# Reading an antibody interface on rice ORR12

An aspartate at the end of a helix is the landmark of this site on the two-component response regulator ORR12 from Oryza sativa subsp. japonica. Exposed methionines and a phenylalanine lie on one side of it, and a polar loop on the other.

Target sequence: MSSPHVLVVDDTLVDRHVVSMALMRHNVRVTAVESVMQALMFLDSEHDVNMIVSDYCMPDMTGYDLLMEVKKSPKLAHLPVVIASSDNIPERIRKCLDGGAKDYILKPVKIVDLPRILNYI

Starting antibody Fv: VH: QVQLVQSGAEVKKPGASVKVSCKASGYIFTFYGLHWVRQAPGQGLEWMGRISVAFDLTKYAPRLQDRVTMTRDTSTSTVYMELSSLRSEDTAVYYCARLAFSGRSYWGQGTTVTVSS VL: DVVMTQSPLSLPVTLGQPASISCKSSQSLDDLITVPQLNWFQQRPGQSPRRLIYEISKRASGVPDRFSGSGSGTDFTLKISRVEAEDVGVYYCMQSRFVTLTFGQGTRLEIK

This is the structural model for those sequences.
């Protein structure tokens, strides 16, 4: 049995690295990508991803756009999606949760957040 | 088995457009994206772009972005690549391919497009 | 765009002898945590390409174990331990680390 595999989507190198290293400390396999397009290209293949953790604000497409594409895909709709964002905007939080995100977490993602995130797997 | 079958050879004049089709079979069409790759005579492979069938999203090589369009028809399991404003340097064999990030790749038989005056 | 540079461009080899092809990228293909996305393709005369290697060193299904890949960062190598007649063709590296994919210019392998 292999450890859980999380796809991390964040266009900012530092933020992408922080989330990924935190997950790996909990024995999670991580694939990190820097855009929604790159994430969709990865998901458009054979993969064993168990969860997606995505930033919201990214060039061209948002984490909400990724969430919508994942949730409407019969192949991918079962994947839990967690949004990590710098912005505490109630309307955006509600939009993501109503769209099927499992959670919306304010960056920086903290060690205390990880058990909550990983419970969605 | 996975098969990608492309439309036949085309001869075009400069300034025209060409539309090449790629019909997929042997797998769930919407589960995988498709790429287009071309090869001029005696030259190497050039990636033109990709289309996500599931998401109907495209990404094109920057050199071709102004002239290339990729579309899909899920009812016929077919992807299309259209290249406009053809030039003699567009003479090439055009391949469609299923290029997952891992494992085996699957390629069409190629479509020869000749652009000559 | 990430430029992929292969050497040599032409590689004559005696049957049964090893062959080695270098591929260098203009940008690192490593991220601390991103799975390396370096591929090798083979194109036999008159045929469509096929993938030999993905993720730097993993052989695609049906590829003989005489083919191996290695490397990191910007420097990658494809090796054929014992060249056979069926290995004649052109070999391409390709990076898929970024959203825009790019191929190397190709290495033509010929039997002396």
């Amino acid at each position: 049995m292999s450890s859980p595999h999380v796809l991390v989507v964040d266009d900012t190198l530092v933020d992408r690295h922080v989330v990924s290293m935190a997950l790996m400390r909990h024995n999670v396999r991580v694939t990190a990508v820097e855009s929604v397009m790159q994430a969709l290209m990865f998901l458009d293949s054979e993969h064993d991803v168990n969860m997606i953790v995505s930033d919201y604000c990214m060039p061209d497409m948002t984490g909400y756009d990724l969430l919508m594409e994942v949730k409407k895909s019969p192949k991918l709709a079962h994947l839990p999606v967690v949004i990590a964002s710098s912005d505490n905007i109630p309307e955006r939080i509600r939009k993501c949760l109503d769209g099927g995100a499992k959670d919306y977490i304010l960056k920086p993602v903290k060690i205390v957040d990880l058990p909550r995130i990983l419970n969605y797997i | 088995q996975v098969q990608l079958v492309q439309s036949g050879a085309e001869v075009k004049k400069p300034g025209a457009s060409v539309k090449v089709s790629c019909k997929a079979s042997g797998y769930i069409f919407t589960f995988y994206g498709l790429h287009w790759v071309r090869q001029a005579p005696g030259q190497g492979l050039e990636w033109m772009g990709r289309i996500s069938v599931a998401f109907d999203l495209t990404k094109y090589a920057p050199r071709l972005q102004d002239r290339v369009t990729m579309t899909r028809d899920t009812s016929t399991s077919t992807v299309y690549m259209e290249l406009s404003s053809l030039r003699s340097e567009d003479t090439a064999v055009y391949y469609c391919a299923r290029l997952a990030f891992s494992g085996r790749s699957y390629w069409g038989q190629g479509t020869t497009v000749t652009v000559s005056s | 765009d990430v430029v992929m540079t292969q050497s040599p461009l032409s590689l004559p080899v005696t049957l049964g002898q090893p062959a080695s092809i270098s591929c260098k990228s203009s940008q690192s293909l490593d991220d601390l945590i991103t799975v390396p996305q370096l591929n090798w393709f083979q194109q036999r005369p008159g045929q469509s390409p096929r993938r030999l290697i993905y993720e730097i060193s993993k052989r695609a299904s049906g590829v003989p174990d005489r083919f191996s890949g290695s490397g990191s960062g910007t420097d990658f190598t494809l090796k054929i331990s014992r060249v056979e007649a069926e290995d004649v063709g052109v070999y391409y590296c390709m990076q898929s680390r970024f959203v825009t994919l790019t191929f190397g210019q190709g290495t033509r392998l010929e039997i002396k």

Both the structures and the effect of each substitution are inferred from computer predictions, not measured. Binder residues carry HC or LC for heavy or light chain; unprefixed ones, like that aspartate, Asp44, belong to the target. Numbering is sequential along each chain. Each step starts from the parent sequence, meaning the best design so far.

## The light chain loops and HC CDR1

Step 1. Once LC Thr34→Met/LC Val99→Lys is made, the predicted interaction is severely undermined. LC Met34 touches Thr31 but gives up a hydrogen bond to the Ala32 backbone. LC Val99 sat against Met37, Gln38 and Met41, whereas lysine hardly engages the target. Losing a hydroxyl and putting charge beside methionines could both hurt.

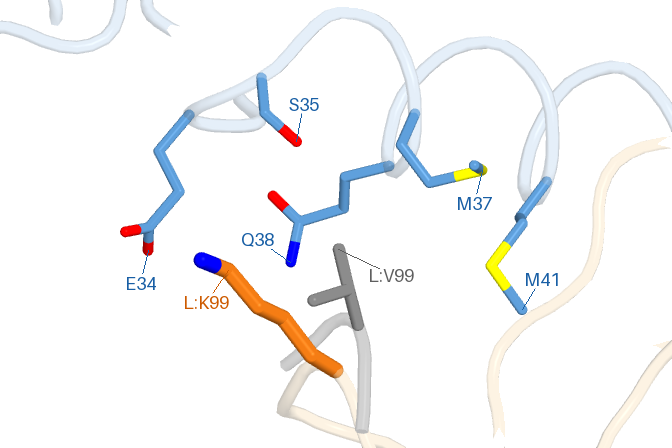
LC Val99→Lys near Met37, Gln38 and Met41, with the old side chain gray, the new one orange and target residues blue. In every panel, a dashed line is a polar contact in that particular model; a bond that most other predictions lack is treated as absent in the text.

Step 2. The HC Phe31→Asp/LC Arg97→Glu variant is predicted to bind worse. HC Asp31 keeps the contacts with Lys75, but LC Glu97 loses arginine's salt bridge to Glu34 and backbone hydrogen bond to Gln38. I suspect the charge reversal.

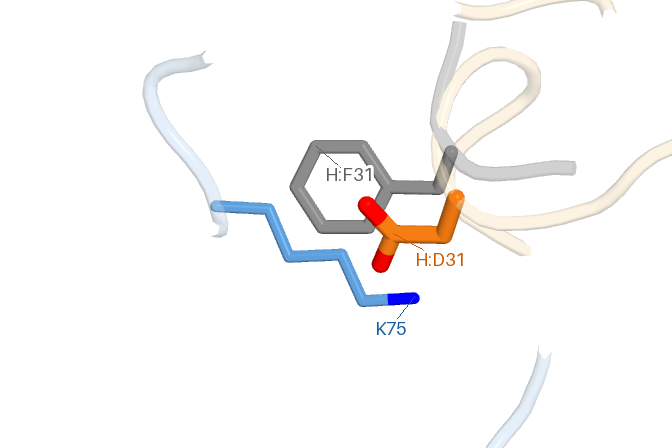
HC Phe31→Asp beside Lys75.

Step 3. I'd call HC Ala100→Gly/LC Ile33→Val a predicted winner, and it becomes the parent sequence. HC position 100 only grazes Ser45 either way. LC Val33 keeps Met24 but leaves Ser20 and Ala32, while HC Leu57 picks up Leu40. With other contacts also lost, the gain has no clear explanation.

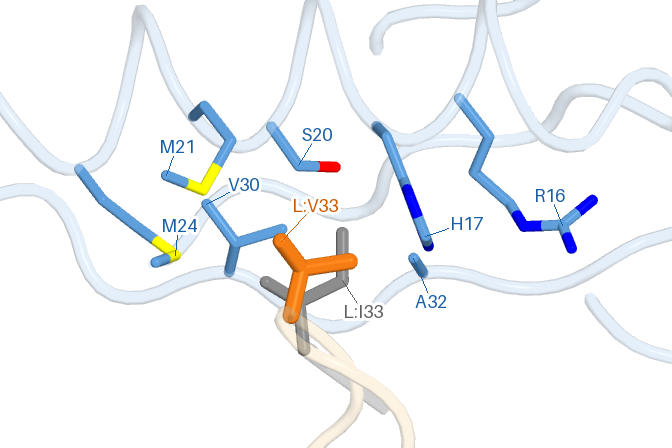
LC Ile33→Val among Ser20, Met21, Met24 and Ala32.

## The Met41 helix and the neighboring strand

Step 4. If HC Thr58→Ile is applied, predicted binding goes up slightly, so it stays. Both side chains merely skirt Met37 and Met41. LC Thr34 regains its bond to the Ala32 backbone, so the benefit may be indirect.

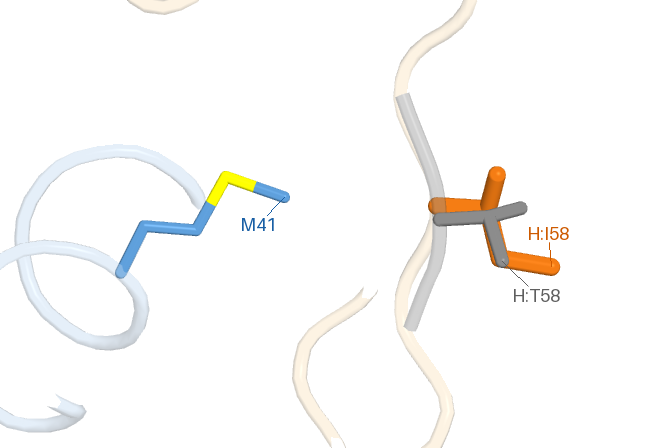
HC Thr58→Ile near Met41.

Step 5. Once HC Phe101→Tyr/LC Val35→Ile is made, the modelled interaction is strengthened, and both carry forward. HC Tyr101 keeps Phe42 and adds Ser45. Where LC Val35 had no consistent partner, isoleucine rests against His5 and Val30 and forms a backbone-to-backbone hydrogen bond with Val30. Pairing with a strand can hold a loop in register, which may contribute here.

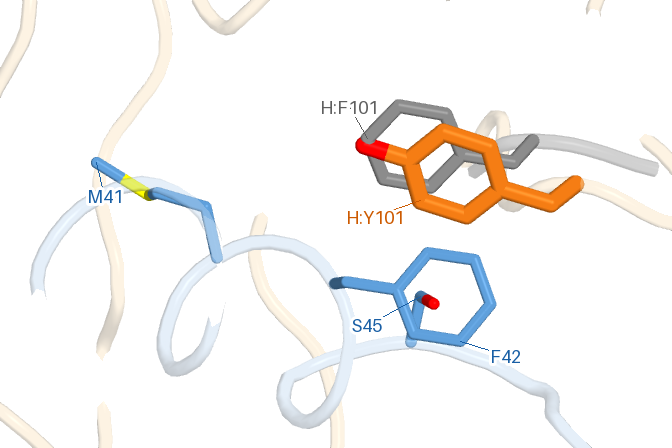
HC Phe101→Tyr beside Met41, Phe42 and Ser45.

Step 6. The HC Ile58→Met variant is expected to bind no differently, so isoleucine remains. Despite its reach, methionine still only brushes Met37 and Met41.

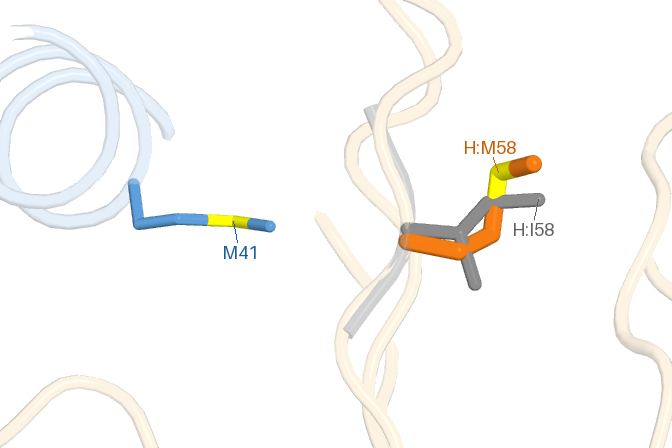
HC Ile58→Met near Met41.

## Around Asp44

Step 7. I'd call HC Tyr32→Leu/LC Phe98→Tyr a loser for predicted binding. HC Leu32 makes a backbone hydrogen bond to Asp44 but drops the ring's packing against Ser45 and Glu46, and HC Arg98 loses its Glu46 salt bridge. LC position 98 stays peripheral, so losing the flat ring over this loop is the likelier cause.

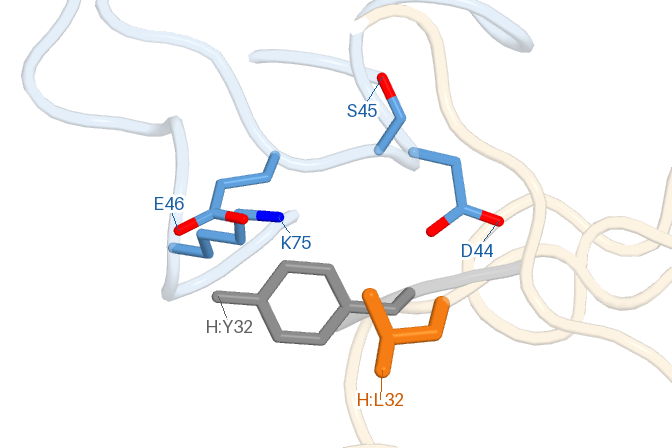
HC Tyr32→Leu with Asp44, Ser45, Glu46 and Lys75.

Step 8. If HC Phe55→His/HC Tyr101→Asp is applied, computed binding stays about flat, and the parent sequence stands. HC His55 keeps Leu40 and Glu69, adding a hydrogen bond to the latter, but leaves Asp44 and Leu76. HC Asp101 keeps Phe42 and loses Ser45. New polar contacts may offset lost packing.

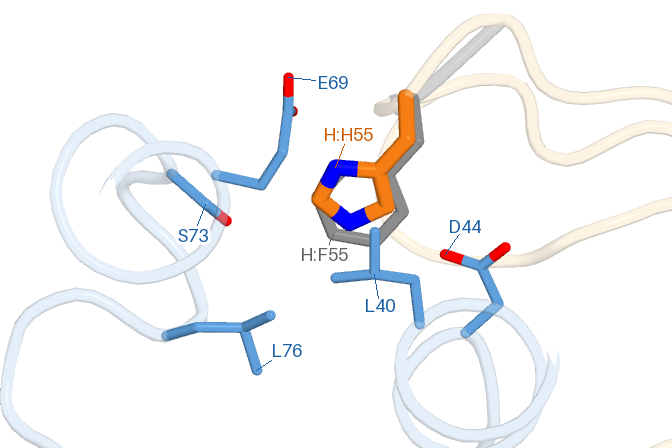
HC Phe55→His among Leu40, Asp44, Glu69 and Leu76.

Step 9. Once HC Val53→Arg/LC Asp31→Leu is made, the predicted interaction is badly weakened. LC Asp31 was hydrogen-bonded to His17, a role leucine's side chain cannot fill. HC Arg53, like valine, scarcely meets Asp44, and both HC Arg98 and HC Arg104 let go of Glu46. Either the lost bond or the added bulk and charge could be responsible.

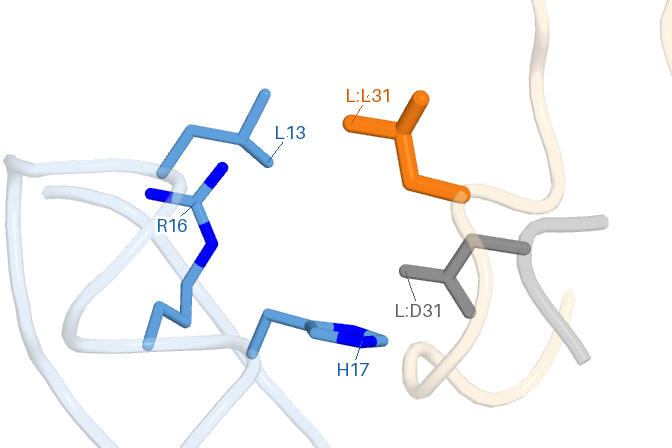
LC Asp31→Leu near Leu13, Arg16 and His17.

Step 10. For HC Val53→Asn/HC Ala54→Lys, the modelled interface binds worse. Both original residues only skim Asp44, as does the asparagine. HC Lys54 reaches Ser73, but neighboring HC Phe55 comes off Glu69 and Leu76. Positive charge may be unwelcome beside a stretch carrying Lys72 and Lys75.

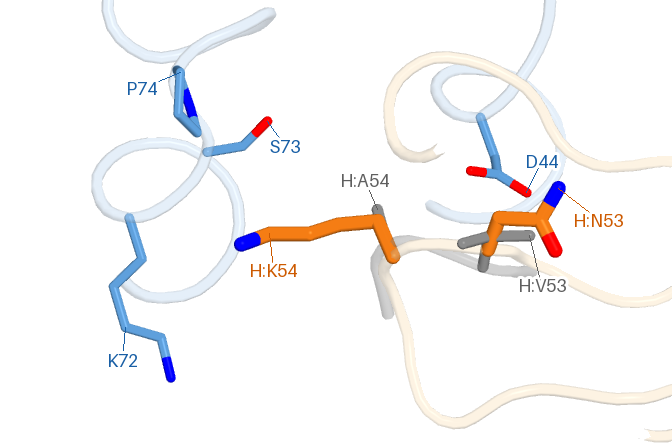
HC Val53→Asn/HC Ala54→Lys with Asp44, Lys72, Ser73 and Pro74.

## The strand edge and Gln38

Step 11. I'd call LC Thr34→Ser/LC Val99→Leu a narrow predicted winner, and both join the parent sequence. Threonine was by now packing against Val30 and Ala32; serine keeps Ala32 and hydrogen-bonds to its backbone. LC Leu99 spans Met37, Gln38 and Met41, where valine had retained only Gln38. A longer nonpolar side chain plausibly suits those methionines.

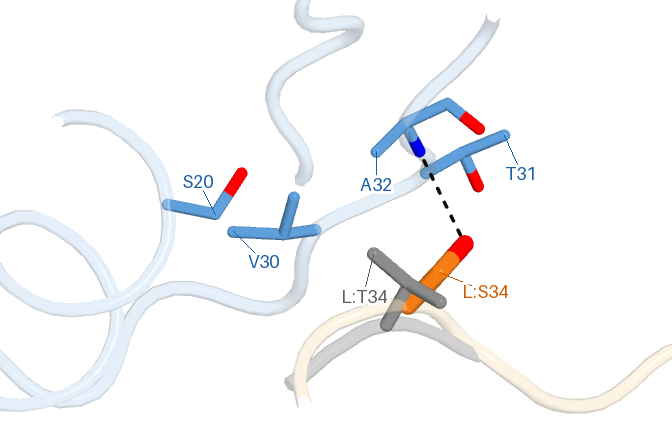
LC Thr34→Ser beside Val30, Thr31 and Ala32.

Step 12. If HC Phe31→Asp/LC Ile35→Tyr is applied, expected binding stays level, and neither is kept. LC Tyr35 trades His5 and Val30, backbone pairing included, for Thr31, Val33 and Gln38. HC Asp31 again holds Lys75, which supports blaming LC Glu97 in step 2 without proving it.

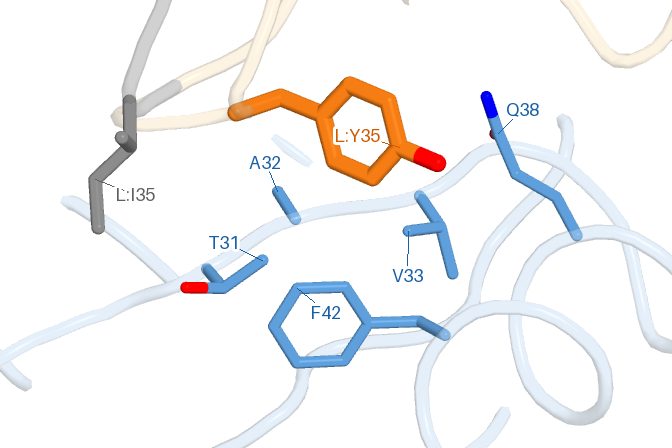
LC Ile35→Tyr near Thr31, Val33 and Gln38, with the old binder laid onto the new pose.

## The heavy chain against the Glu46 and Pro74 loops

Step 13. Once HC Val53→Thr is made, the predicted interaction is simply preserved, so valine stays. The similarly shaped threonine remains at the fringe of Asp44, and its hydroxyl finds no target partner.

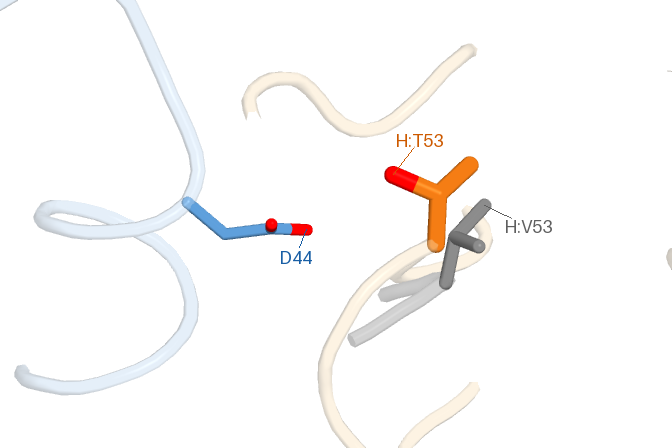
HC Val53→Thr near Asp44.

Step 14. The HC Tyr101→Asn variant is computed to bind about the same, and tyrosine is retained. Asparagine leaves Ser45 but still touches Phe42, and it hydrogen-bonds to the Phe42 and Glu46 backbones. An aromatic ring appears optional here.

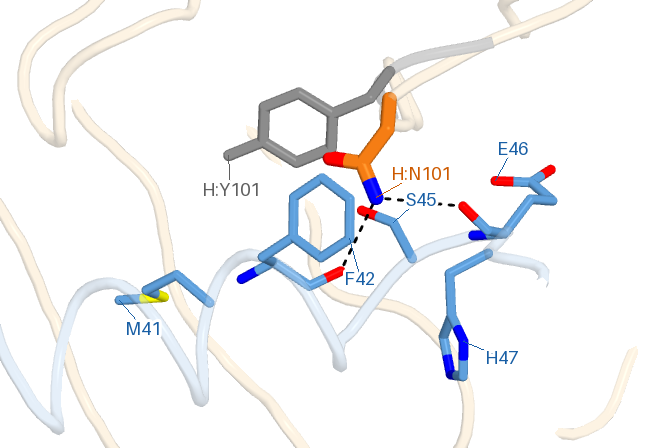
HC Tyr101→Asn with Phe42, Ser45 and Glu46.

Step 15. I'd call HC Thr30→Asn/HC Ser102→Tyr neutral for predicted binding, and the pair is not adopted. HC position 30 hardly reaches Asp44 either way. HC Ser102 only grazed Glu46, while tyrosine leans on Phe42. HC Tyr101 loses Ser45 and HC Phe55 loses Asp44, perhaps cancelling that gain.

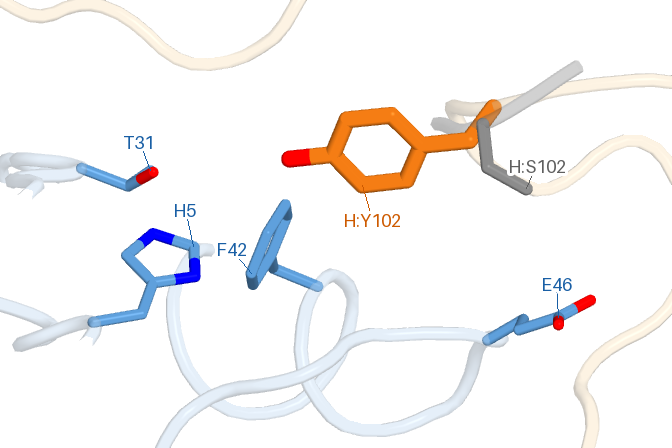
HC Ser102→Tyr near His5, Thr31, Phe42 and Glu46.

Step 16. If HC Ala54→Phe/LC Phe98→Pro is applied, predicted binding edges up, and both carry forward. Neither old residue made much contact. HC Phe54 now lies across Lys72, Ser73 and Pro74, and LC Pro98 meets Val33 and Gln38. Aromatic rings often pack well against proline, though either substitution could supply the gain. LC Arg97 loses its bonds to Glu34 and Gln38, so those appear dispensable in this setting.

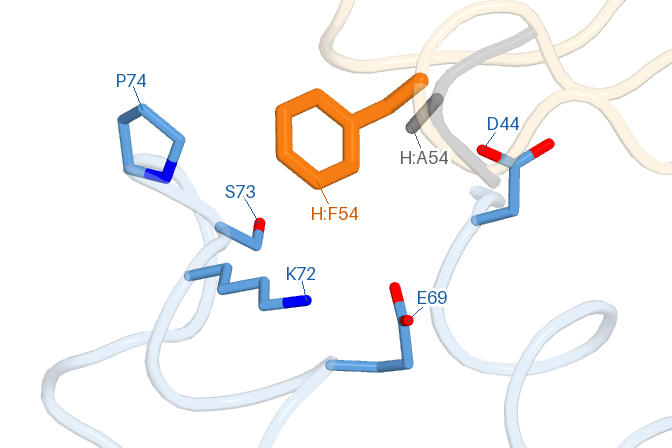
HC Ala54→Phe beside Lys72, Ser73 and Pro74.

Step 17. Once HC Ser102→Ile is made, the modelled interaction holds steady, and serine stays. In this parent sequence, serine hydrogen-bonds to Glu46. Isoleucine instead packs along Glu46, His47 and Asp48, while HC Arg104 loses its Glu46 salt bridge, an apparently even trade.

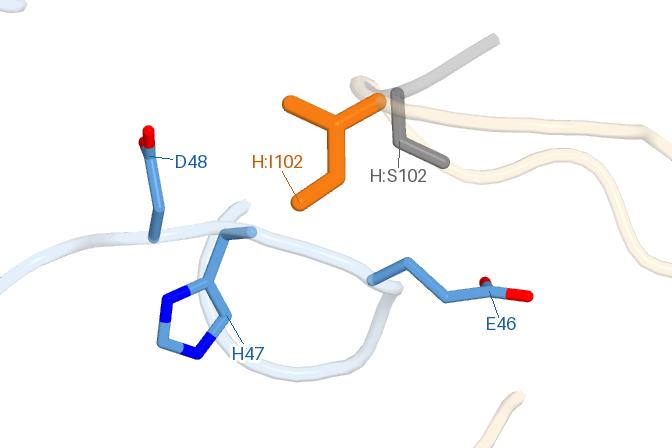
HC Ser102→Ile with Glu46, His47 and Asp48.

Step 18. For HC Gly100→His, the interface is predicted to bind worse. Glycine scarcely touched Ser45 and Glu46, whereas histidine packs against Glu46 and hydrogen-bonds to it. However, HC Tyr101 and HC Ser102 lose their own bonds to Glu46, and HC Arg50 loses its bond to Ser45. The ring probably displaces a better network than it creates.

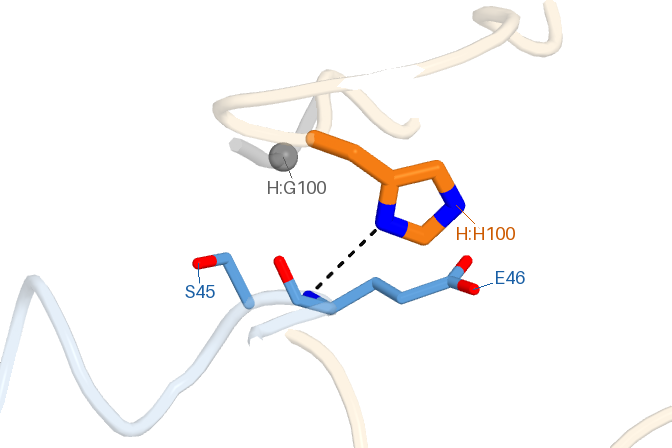
HC Gly100→His beside Ser45 and Glu46.

Step 19. I'd call HC Val53→Asn/HC Arg104→Lys neutral in the predictions, leaving the parent sequence in place. HC Asn53 stays marginal to Asp44, and lysine drops arginine's Glu46 salt bridge at no evident cost. Tolerance of asparagine here points toward HC Lys54 as the trouble in step 10.

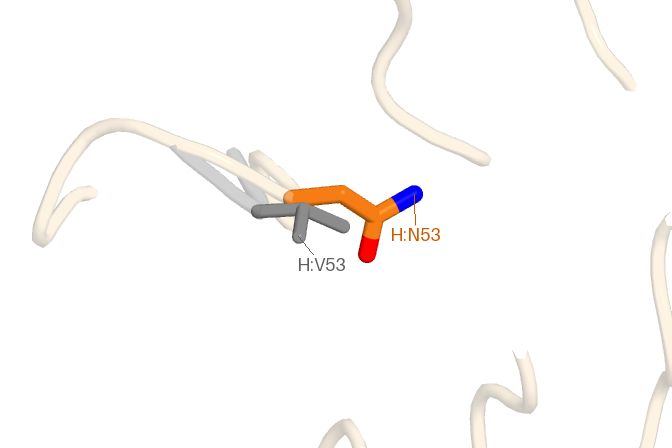
HC Val53→Asn, with no target residue close enough to be drawn.

## The whole interface

The best design comes from step 16. It has a confidently modelled interface and is predicted to bind far better than the start. It carries HC Ala54→Phe/Thr58→Ile/Ala100→Gly/Phe101→Tyr and LC Ile33→Val/Thr34→Ser/Val35→Ile/Phe98→Pro/Val99→Leu.

Final sequence: VH: QVQLVQSGAEVKKPGASVKVSCKASGYIFTFYGLHWVRQAPGQGLEWMGRISVFFDLIKYAPRLQDRVTMTRDTSTSTVYMELSSLRSEDTAVYYCARLGYSGRSYWGQGTTVTVSS VL: DVVMTQSPLSLPVTLGQPASISCKSSQSLDDLVSIPQLNWFQQRPGQSPRRLIYEISKRASGVPDRFSGSGSGTDFTLKISRVEAEDVGVYYCMQSRPLTLTFGQGTRLEIK

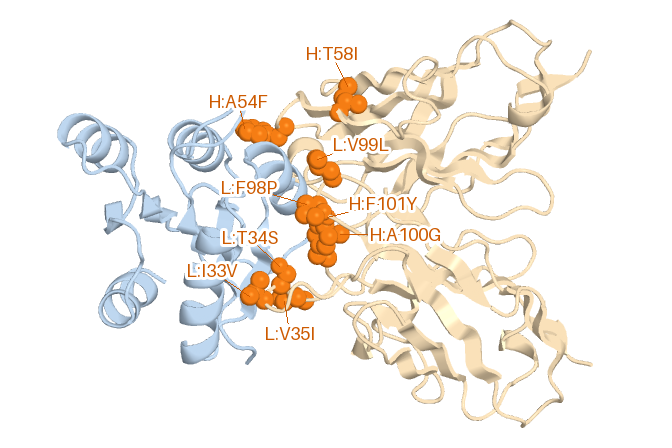
The final complex, with the target pale blue, the binder pale orange and side chains that differ from the start as orange spheres.

The predictions favor a hydrogen-bonded center with nonpolar packing on either side. Small HC Gly33 and HC Ser52 bond to Asp44, while HC Tyr32, HC Arg50, HC Arg98 and HC positions 101 and 102 engage Ser45 and Glu46. Glycine is the preferred residue at HC position 100, whereas HC positions 101 and 102 accept varied chemistry.

On the flanks, the favored design uses aromatics at HC positions 54 and 55 for Pro74 and the Leu40/Leu76 patch, and leucines at HC position 57 and LC position 99 for the methionine-rich helix, with LC Pro98 alongside. LC Val33 covers Met21 and Met24, while LC Ser34 and LC Ile35 hydrogen-bond to the strand backbone.

The clearest thing to avoid is a bulky residue like histidine at HC position 100. With less certainty, since they come from paired substitutions, the predictions also disfavor lysine at LC position 99 or HC position 54, arginine at HC position 53, glutamate at LC position 97, removing the HC Tyr32 ring, and nonpolar replacements at LC positions 31 and 34.